Designing a nanobody against a plasmid stabilization system protein

The site on this plasmid stabilization system protein from Cyanophyceae poses a problem of mixed chemistry. Its strands display nonpolar side chains, while the neighboring loops carry charges and polar backbone groups. A binder has to cover the oily surface without cutting polar groups off from water and leaving them unpaired.

Target sequence: MEVQFSKRAVRFLKKQDAKTADRIRQKILQLQSMLEVEGVIPFNELDIKKLKGQWDGYFRLRIGQIRVIFTVVAGEIEVLLIYDIDVRGSVYE

Starting nanobody: QVQLQESGGGLVQAGGSLRLSCAASGRTLRVLAMGWFRQAPGKEREFVAAVIVDVDIKYNADSVKGRFTISRDNAKNTVSLQMNSLKPEDTAVYYCAAFRPSRGASAGFYYWGQGTQVTVSS

A model of the two together, with the target as the first chain:
């Protein structure tokens, strides 16, 4: 499974200090690994919420005050897409 | 439900070019990815190229890298496949496909067009 970051997600990571950026990357790697092993979203192991409305099919992973918006493309082009990363209190809440 | 309409197929000489187009219509629900697959006689359907619509991230099969280019137009639910340096082995029915994410934790669904024939003569 390939992990892809949006330009917004990359910009957010570049603005963080190294410790915070590493913590985010490690959680995303954990998510990727569990998706590869389990084939399902690991709601029980990670702080993940299913989004609704215009974001139907997207999920939010929380890492402290940081929020990762992601989705999965499966089948022919298996990808974990990191759509956005931001601080709690954004429009996605 | 999403409906897909392909156009631009036909007969072309080896080394030539074609441009396929695919328009998605129907319900206004978000399509996450659009792409192209092909099926040659006696072979399984194979992936050609795709784009993740909202973030414009593109993929190409190794067999077409450097020769085929997928792109979106301004409508966001329309994609094109520019096919250059065509070879007889590119002869196939080309299918437009759209991927929509599932509402659950599982994989989403692919929607398929009817296909358009591409024939490359030597």
């Amino acid at each position: 499974m390939e992990v892809q970051f949006s330009k917004r997600a990359v910009r957010f990571l570049k603005k963080q200090d190294a410790k915070t950026a590493d913590r985010i990357r490690q959680k995303i790697l954990q998510l990727q690994s569990m998706l590869e092993v389990e084939g399902v979203i690991p709601f029980n192991e990670l702080d993940i919420k299913k989004l609704k409305g215009q974001w139907d099919g997207y999920f939010r992973l929380r890492i402290g005050q940081i929020r990762v918006i992601f989705t999965v493309v499966a089948g022919e082009i298996e990808v974990l897409l990191i759509y956005d990363i931001d601080v709690r209190g954004s429009v996605y809440e | 439900q999403v409906q897909l309409q392909e156009s631009g197929g036909g007969l072309v000489q080896a080394g030539g070019s074609l441009r396929l187009s695919c328009a998605a219509s129907g319900r206004t629900l978000r399509v996450l990815a659009m792409g192209w697959f092909r099926q040659a006689p006696g072979k399984e359907r194979e992936f050609v190229a795709a784009v993740i619509v909202d973030v414009d991230i593109k993929y190409n099969a190794d067999s077409v890298k450097g020769r085929f280019t997928i792109s979106r137009d301004n409508a966001k639910n329309t994609v094109s496949l520019q096919m250059n340096s065509l070879k007889p082995e590119d002869t196939a029915v080309y299918y437009c496909a759209a991927f929509r994410p599932s509402r659950g934790a599982s994989a989403g669904f692919y929607y398929w067009g009817q296909g358009t024939q591409v024939t490359v003569s030597s």

All structures and all gains or losses in binding here are computed predictions, and no experiment has checked them. Residues are numbered sequentially along each chain, not by an antibody scheme. Each round makes one or more swaps in the nanobody and is compared with the working design, the best version up to that point.

1. What happens when L32Y, I57T, P101T and Y110W are made together? The variant comes out far behind in the prediction. In the starting binder, L32 rests on target T71 and V73, I57 on target Q4 and P101 on target G57, while Y110 hydrogen-bonds to the backbone of target A74. The variant cannot be placed reliably, so no single swap can be blamed.

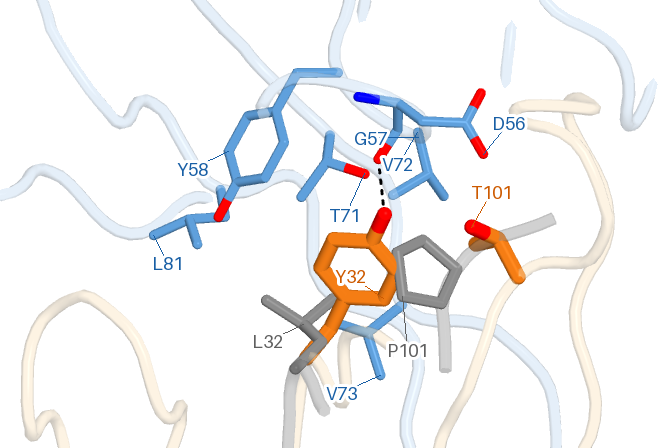
L32Y and P101T are shown with target G57, T71 and V73, with old side chains gray, new ones orange and target residues blue. Dashes in these pictures mark polar contacts in a single prediction; the discussion ignores those that don't recur across predictions.

2. How does the combination of I52S, R103G, G104S and A105T fare? The calculation disfavors it. Binder R103 originally lies against target D56, I52 grazes target V73, V79 and L81, and G104 and A105 make only faint contact. Removing the larger side chains may cost useful contact, but the new complex is too uncertain to tell.

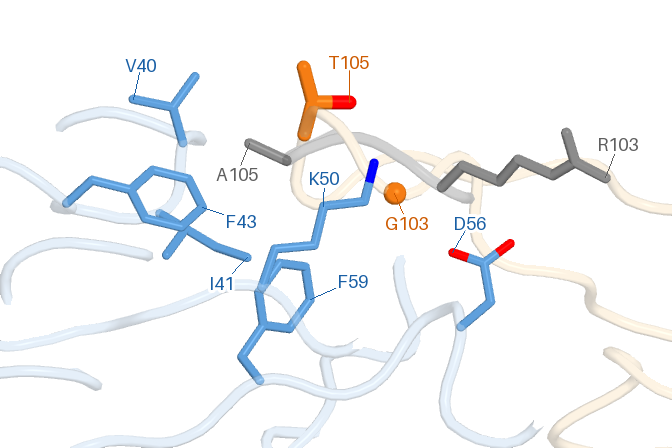
R103G and A105T are shown with target V40, F43, K50 and D56.

3. What follows from I57N, K58T, Y59V and F99Y? This set comes out ahead in the prediction and becomes the working design. Where isoleucine only leaned on target Q4, binder N57 hydrogen-bonds to it and to the backbone of target F5. Binder position 59 trades target V79 for Q4, T58 now brushes Q4, and Y99 keeps the contact with target V73.

   Elsewhere, binder R45 gains a salt bridge to target E76 and Y110 bonds to that residue's backbone, while P101 and R103 lose contacts. Better polar pairing plausibly helps, though the credit belongs to the group.

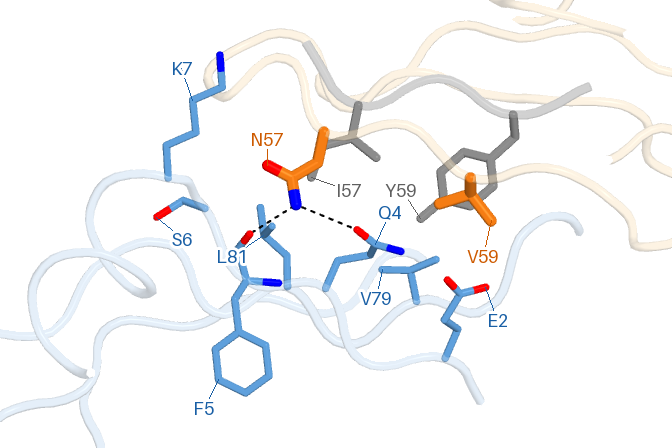
Y59V and I57N are shown with target Q4, F5 and V79.

4. What does L32I do on its own? It is favored by the calculation and is carried forward. Isoleucine keeps leucine's contacts with target T71 and V73 and also reaches target Y58, while binder P101 returns to target G57. Branching closer to the backbone may suit this patch in the present setting.

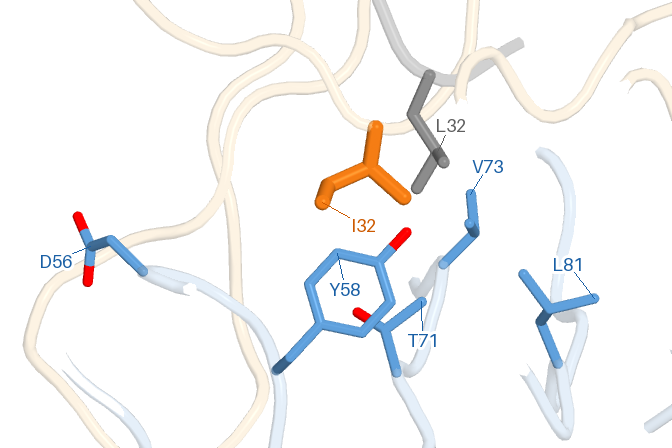
L32I is shown with target Y58, T71 and V73.

5. Where do R30N, I32L, A105S and Y110F leave the design? They put it behind in the prediction. Binder Y110 hydrogen-bonds to the backbone of target A74, E76 and I77, whereas phenylalanine, lacking the hydroxyl, merely sits against target G75 and E76. Binder position 32 also loses target V73, and positions 30 and 105 lose their light contacts. The missing bonds are a likely cost, but Y110F is not tested alone.

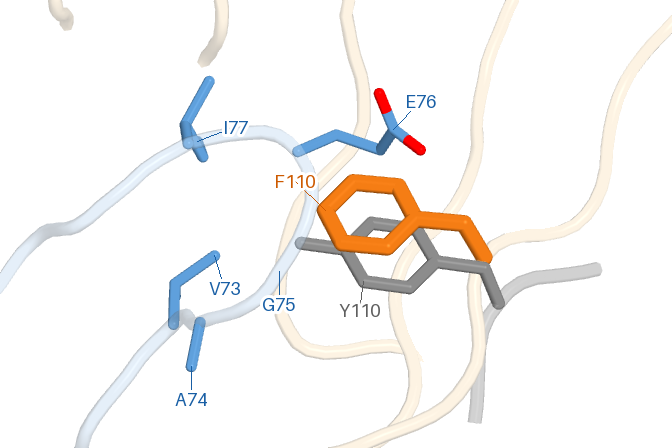
Y110F is shown with target A74, G75, E76 and I77.

6. What is the effect of Y99N? The swap is disfavored by the calculation. Binder Y99 covers target V73 and hydrogen-bonds to the backbone of target V72 and A74, but the shorter asparagine hardly reaches that surface. Binder Y110 also loses its bonds to target A74 and E76, which suggests that the two tyrosines support each other.

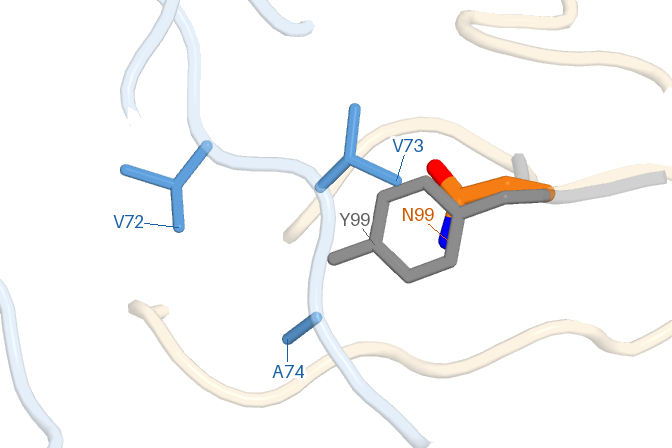
Y99N is shown with target V72, V73 and A74.

7. How does S102Y compare with the working design? It comes out behind in the prediction. Neither serine nor tyrosine at this CDR3 position makes lasting contact with the target, so the added ring buries no target surface. Binder I32 slips off target Y58, but the contacts leave the cause unclear.

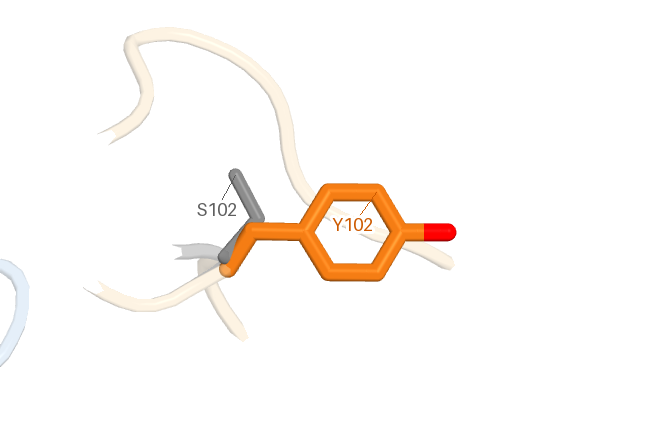
S102Y is shown, with no target residue near enough to be drawn.

8. What comes of Y110R? The calculation strongly disfavors it. Binder Y110 lies along target E76 and I77 and bonds to their loop's backbone. Arginine might seem a natural partner for the glutamate, yet the variant yields no dependable binding geometry. A flexible, charged side chain apparently cannot stand in for the ring and its hydroxyl.

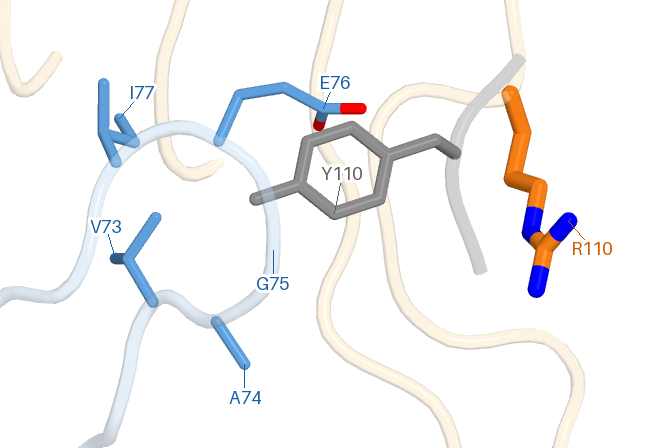
Y110R is shown with target A74, E76 and I77.

9. Which way does V55I move the prediction? The variant falls behind. At this CDR2 position, isoleucine meets the same target residues as valine: S6, L81 and Y83. Its extra carbon finds no new partner, and binder I32 again loses target Y58. A tight fit is possible, though the local contacts do not account for the result.

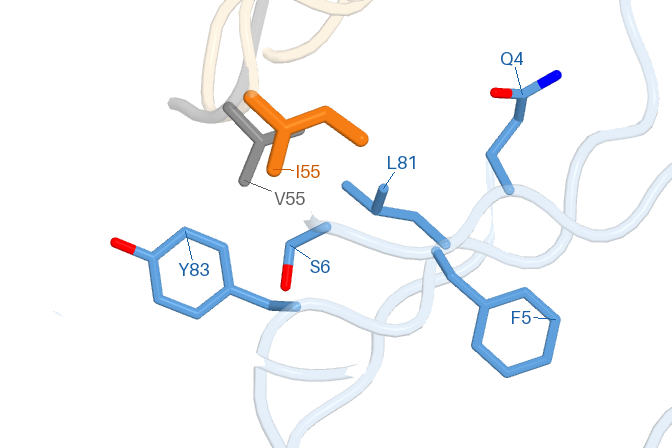
V55I is shown with target S6, L81 and Y83.

10. What does the calculation make of I52F? It strongly favors the swap, which joins the working design. Binder I52 makes firm contact only with target L81, whereas phenylalanine spans target V73, V79 and L81. The broad ring probably shields this hydrophobic patch from water more completely. Binder D56 also gains a salt bridge to target K7 and N57 settles against target L81, although binder A33 and Y110 give up some packing.

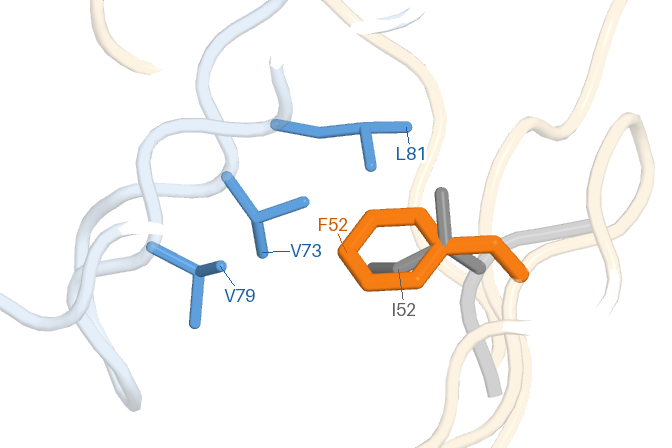
I52F is shown with target V73, V79 and L81.

11. How does Y99Q turn out? It lands far behind in the prediction. Glutamine still touches target V73 but does not reproduce tyrosine's bonds to the backbone of target V72 and A74. Binder Y110 loses target A74, and binder I32 loses target T71. Since neither amide matches tyrosine, the position seems to need a polar group held at the end of a rigid ring.

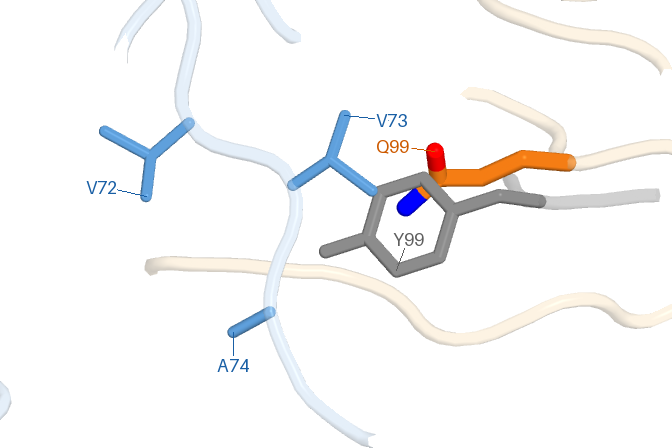
Y99Q is shown with target V72, V73 and A74.

12. What is the result of F52S? The calculation disfavors it by a wide margin. The ring that covers target V73, V79 and L81 gives way to a small polar side chain, and the modelled binder finds no trustworthy placement. Phenylalanine leads isoleucine and serine trails, consistent with a need for nonpolar bulk here.

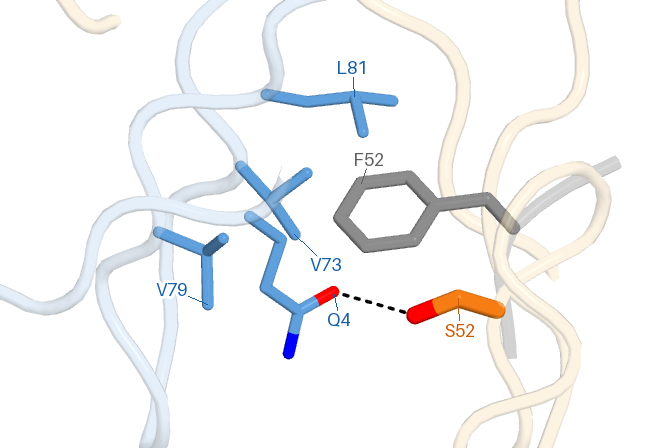
F52S is shown with target V73, V79 and L81.

13. What does I32L do at this stage? It comes out about level in the prediction, so isoleucine stays. Both side chains touch target Y58 and T71. Binder R30 picks up target Y58, while binder N57 lets go of target L81. Isoleucine's advantage in round 4 therefore seems to depend on its surroundings, which now include binder F52.

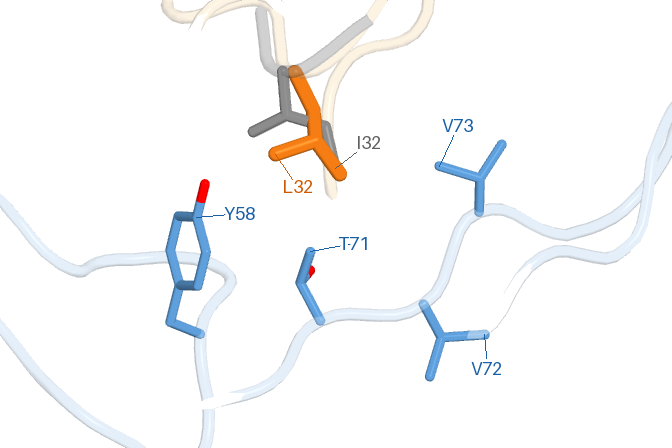
I32L is shown with target Y58 and T71.

14. How do R30W, N57T, R103A and S106Y perform together? The set is disfavored by the calculation. Binder position 106 goes from glancing contact to a broad footprint on target L35, G39, V40, V72 and A74, with a hydrogen bond to target E78. However, binder W30 lacks arginine's bond to the backbone of target Q54, T57 lacks asparagine's bonds to target Q4 and F5, and A103 cannot form the salt bridge to target D56. These losses may outweigh the added surface, though the separate effects are unknown.

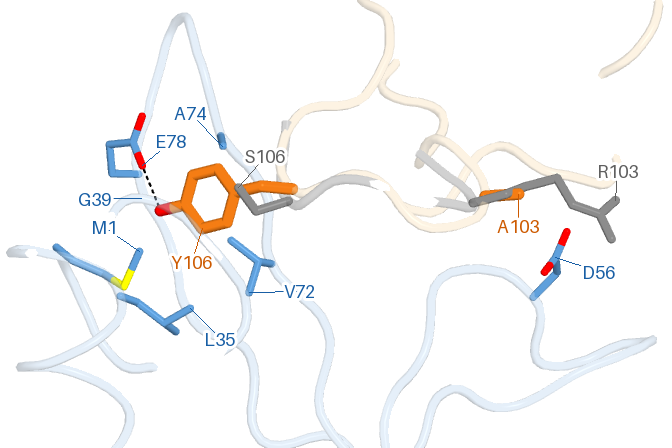
S106Y and R103A are shown with target L35, G39, D56 and E78.

15. What happens with R30S, F52S, P101V and Y110D? The variant finishes far behind in the prediction, with no credible docked arrangement. It replaces the binder residues that meet target Q54, G57, the patch around V79 and the loop around E76. F52S is already very costly alone, so little can be inferred about the others, although an aspartate near target E76 could add repulsion.

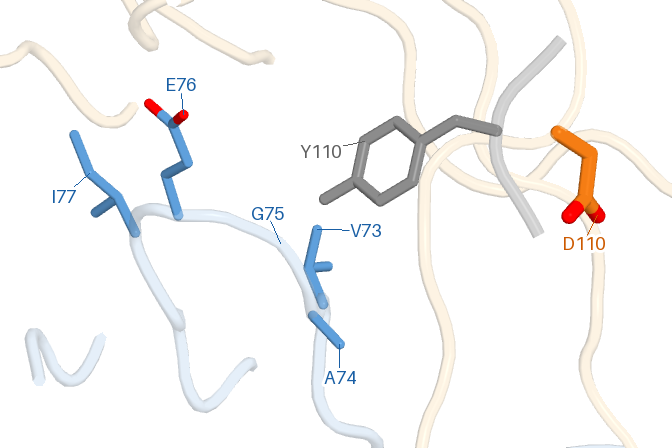
Y110D is shown with target A74, E76 and I77.

16. Where does the set I32A, Y99K, R103P and Y110K stand? It is heavily disfavored by the calculation. Binder A32 no longer reaches target Y58 or T71, and K110 leaves the target loop. Binder K99 touches target V73 without tyrosine's backbone bonds, and P103 meets target K50 instead of pairing with target D56. The salt bridge from binder R45 to target E76 also goes. The damage is too widespread to assign to one swap.

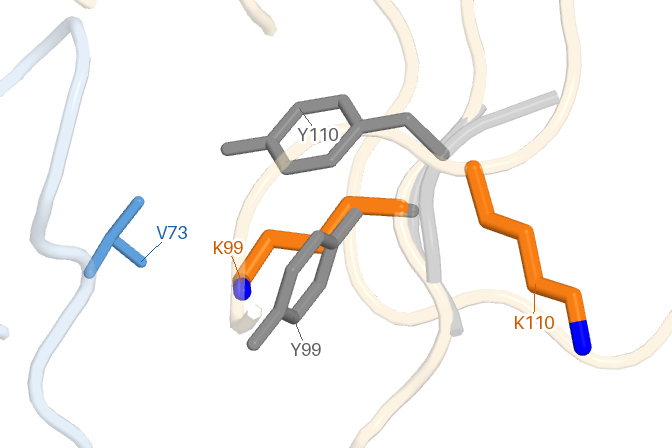
Y110K and Y99K are shown with target V73, with the old binder laid onto the new pose.

17. What do I32V, D54N, V59I and S106T add up to? The prediction is essentially unchanged, and the swaps are not kept. Binder V32 retains target Y58 and T71, and I59 extends from target Q4 to E2 and V79. Binder N54 stays against target Y83 but lacks aspartate's hydrogen bond to target Y58, and T106 drifts out of contact. Binder R30 gains a salt bridge while T58 and Y99 lose backbone bonding, so gains and losses may cancel.

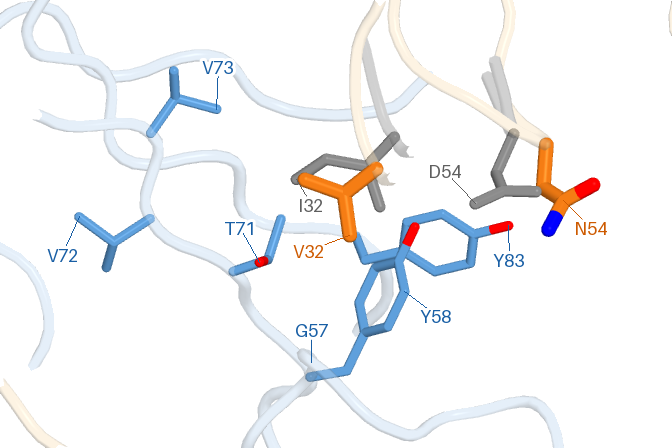
I32V and D54N are shown with target Y58, T71 and Y83.

18. How does N57W fare? It comes out far behind in the prediction. Tryptophan spreads over target E2, Q4 and V79 but gives up asparagine's hydrogen bonds to target Q4 and the F5 backbone. Binder T58 loses its own backbone bond to target Q4, and Y110 releases target E76. This strand appears to reward well-placed hydrogen bonds more than bulk.

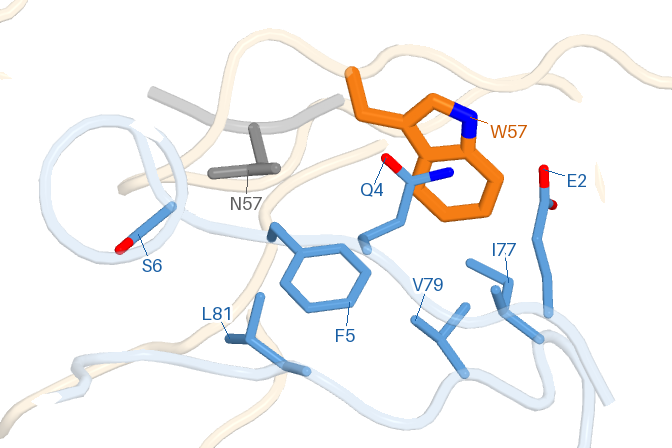
N57W is shown with target E2, Q4, F5 and V79.

The best design overall is the one from round 10, carrying L32I, I52F, I57N, K58T, Y59V and F99Y. It comes out far ahead of the starting nanobody in the prediction, and its interface is modelled with confidence.

Final sequence: QVQLQESGGGLVQAGGSLRLSCAASGRTLRVIAMGWFRQAPGKEREFVAAVFVDVDNTVNADSVKGRFTISRDNAKNTVSLQMNSLKPEDTAVYYCAAYRPSRGASAGFYYWGQGTQVTVSS

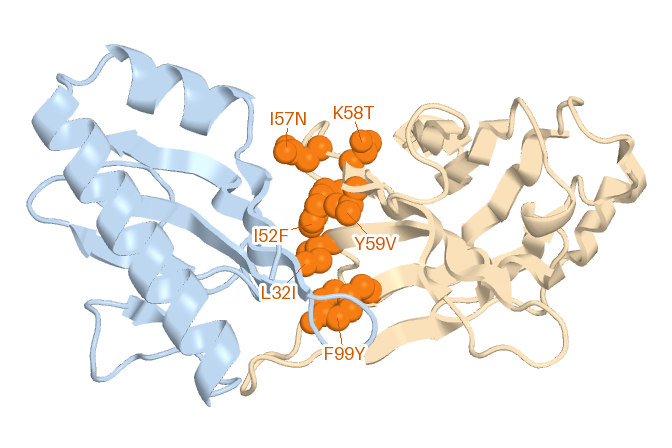
The whole final complex is shown with the target pale blue, the binder pale orange and the side chains that differ from the start as orange spheres.

The predictions favor a hydrophobic center bordered by hydrogen bonds. Binder position 52 does best with a large nonpolar ring over target V73, V79 and L81. Tyrosines at binder 99 and 110 combine packing with bonds to the target backbone around V72 to I77, and asparagine at binder 57 pairs with target Q4 and F5. Binder 32 suits a branched aliphatic side chain against target Y58 and T71, while valine is preferred to isoleucine at binder 55. Salt bridges from binder R45, D56 and R103 to target E76, K7 and D56, respectively, complete the modelled interface, though none is tested alone.

The calculations argue against serine at binder 52, amides at 99, arginine at 110, tryptophan at 57 and tyrosine at 102. Added bulk is favored where it covers the target's hydrophobic patch, and disfavored where it displaces hydrogen bonds or finds nothing to touch.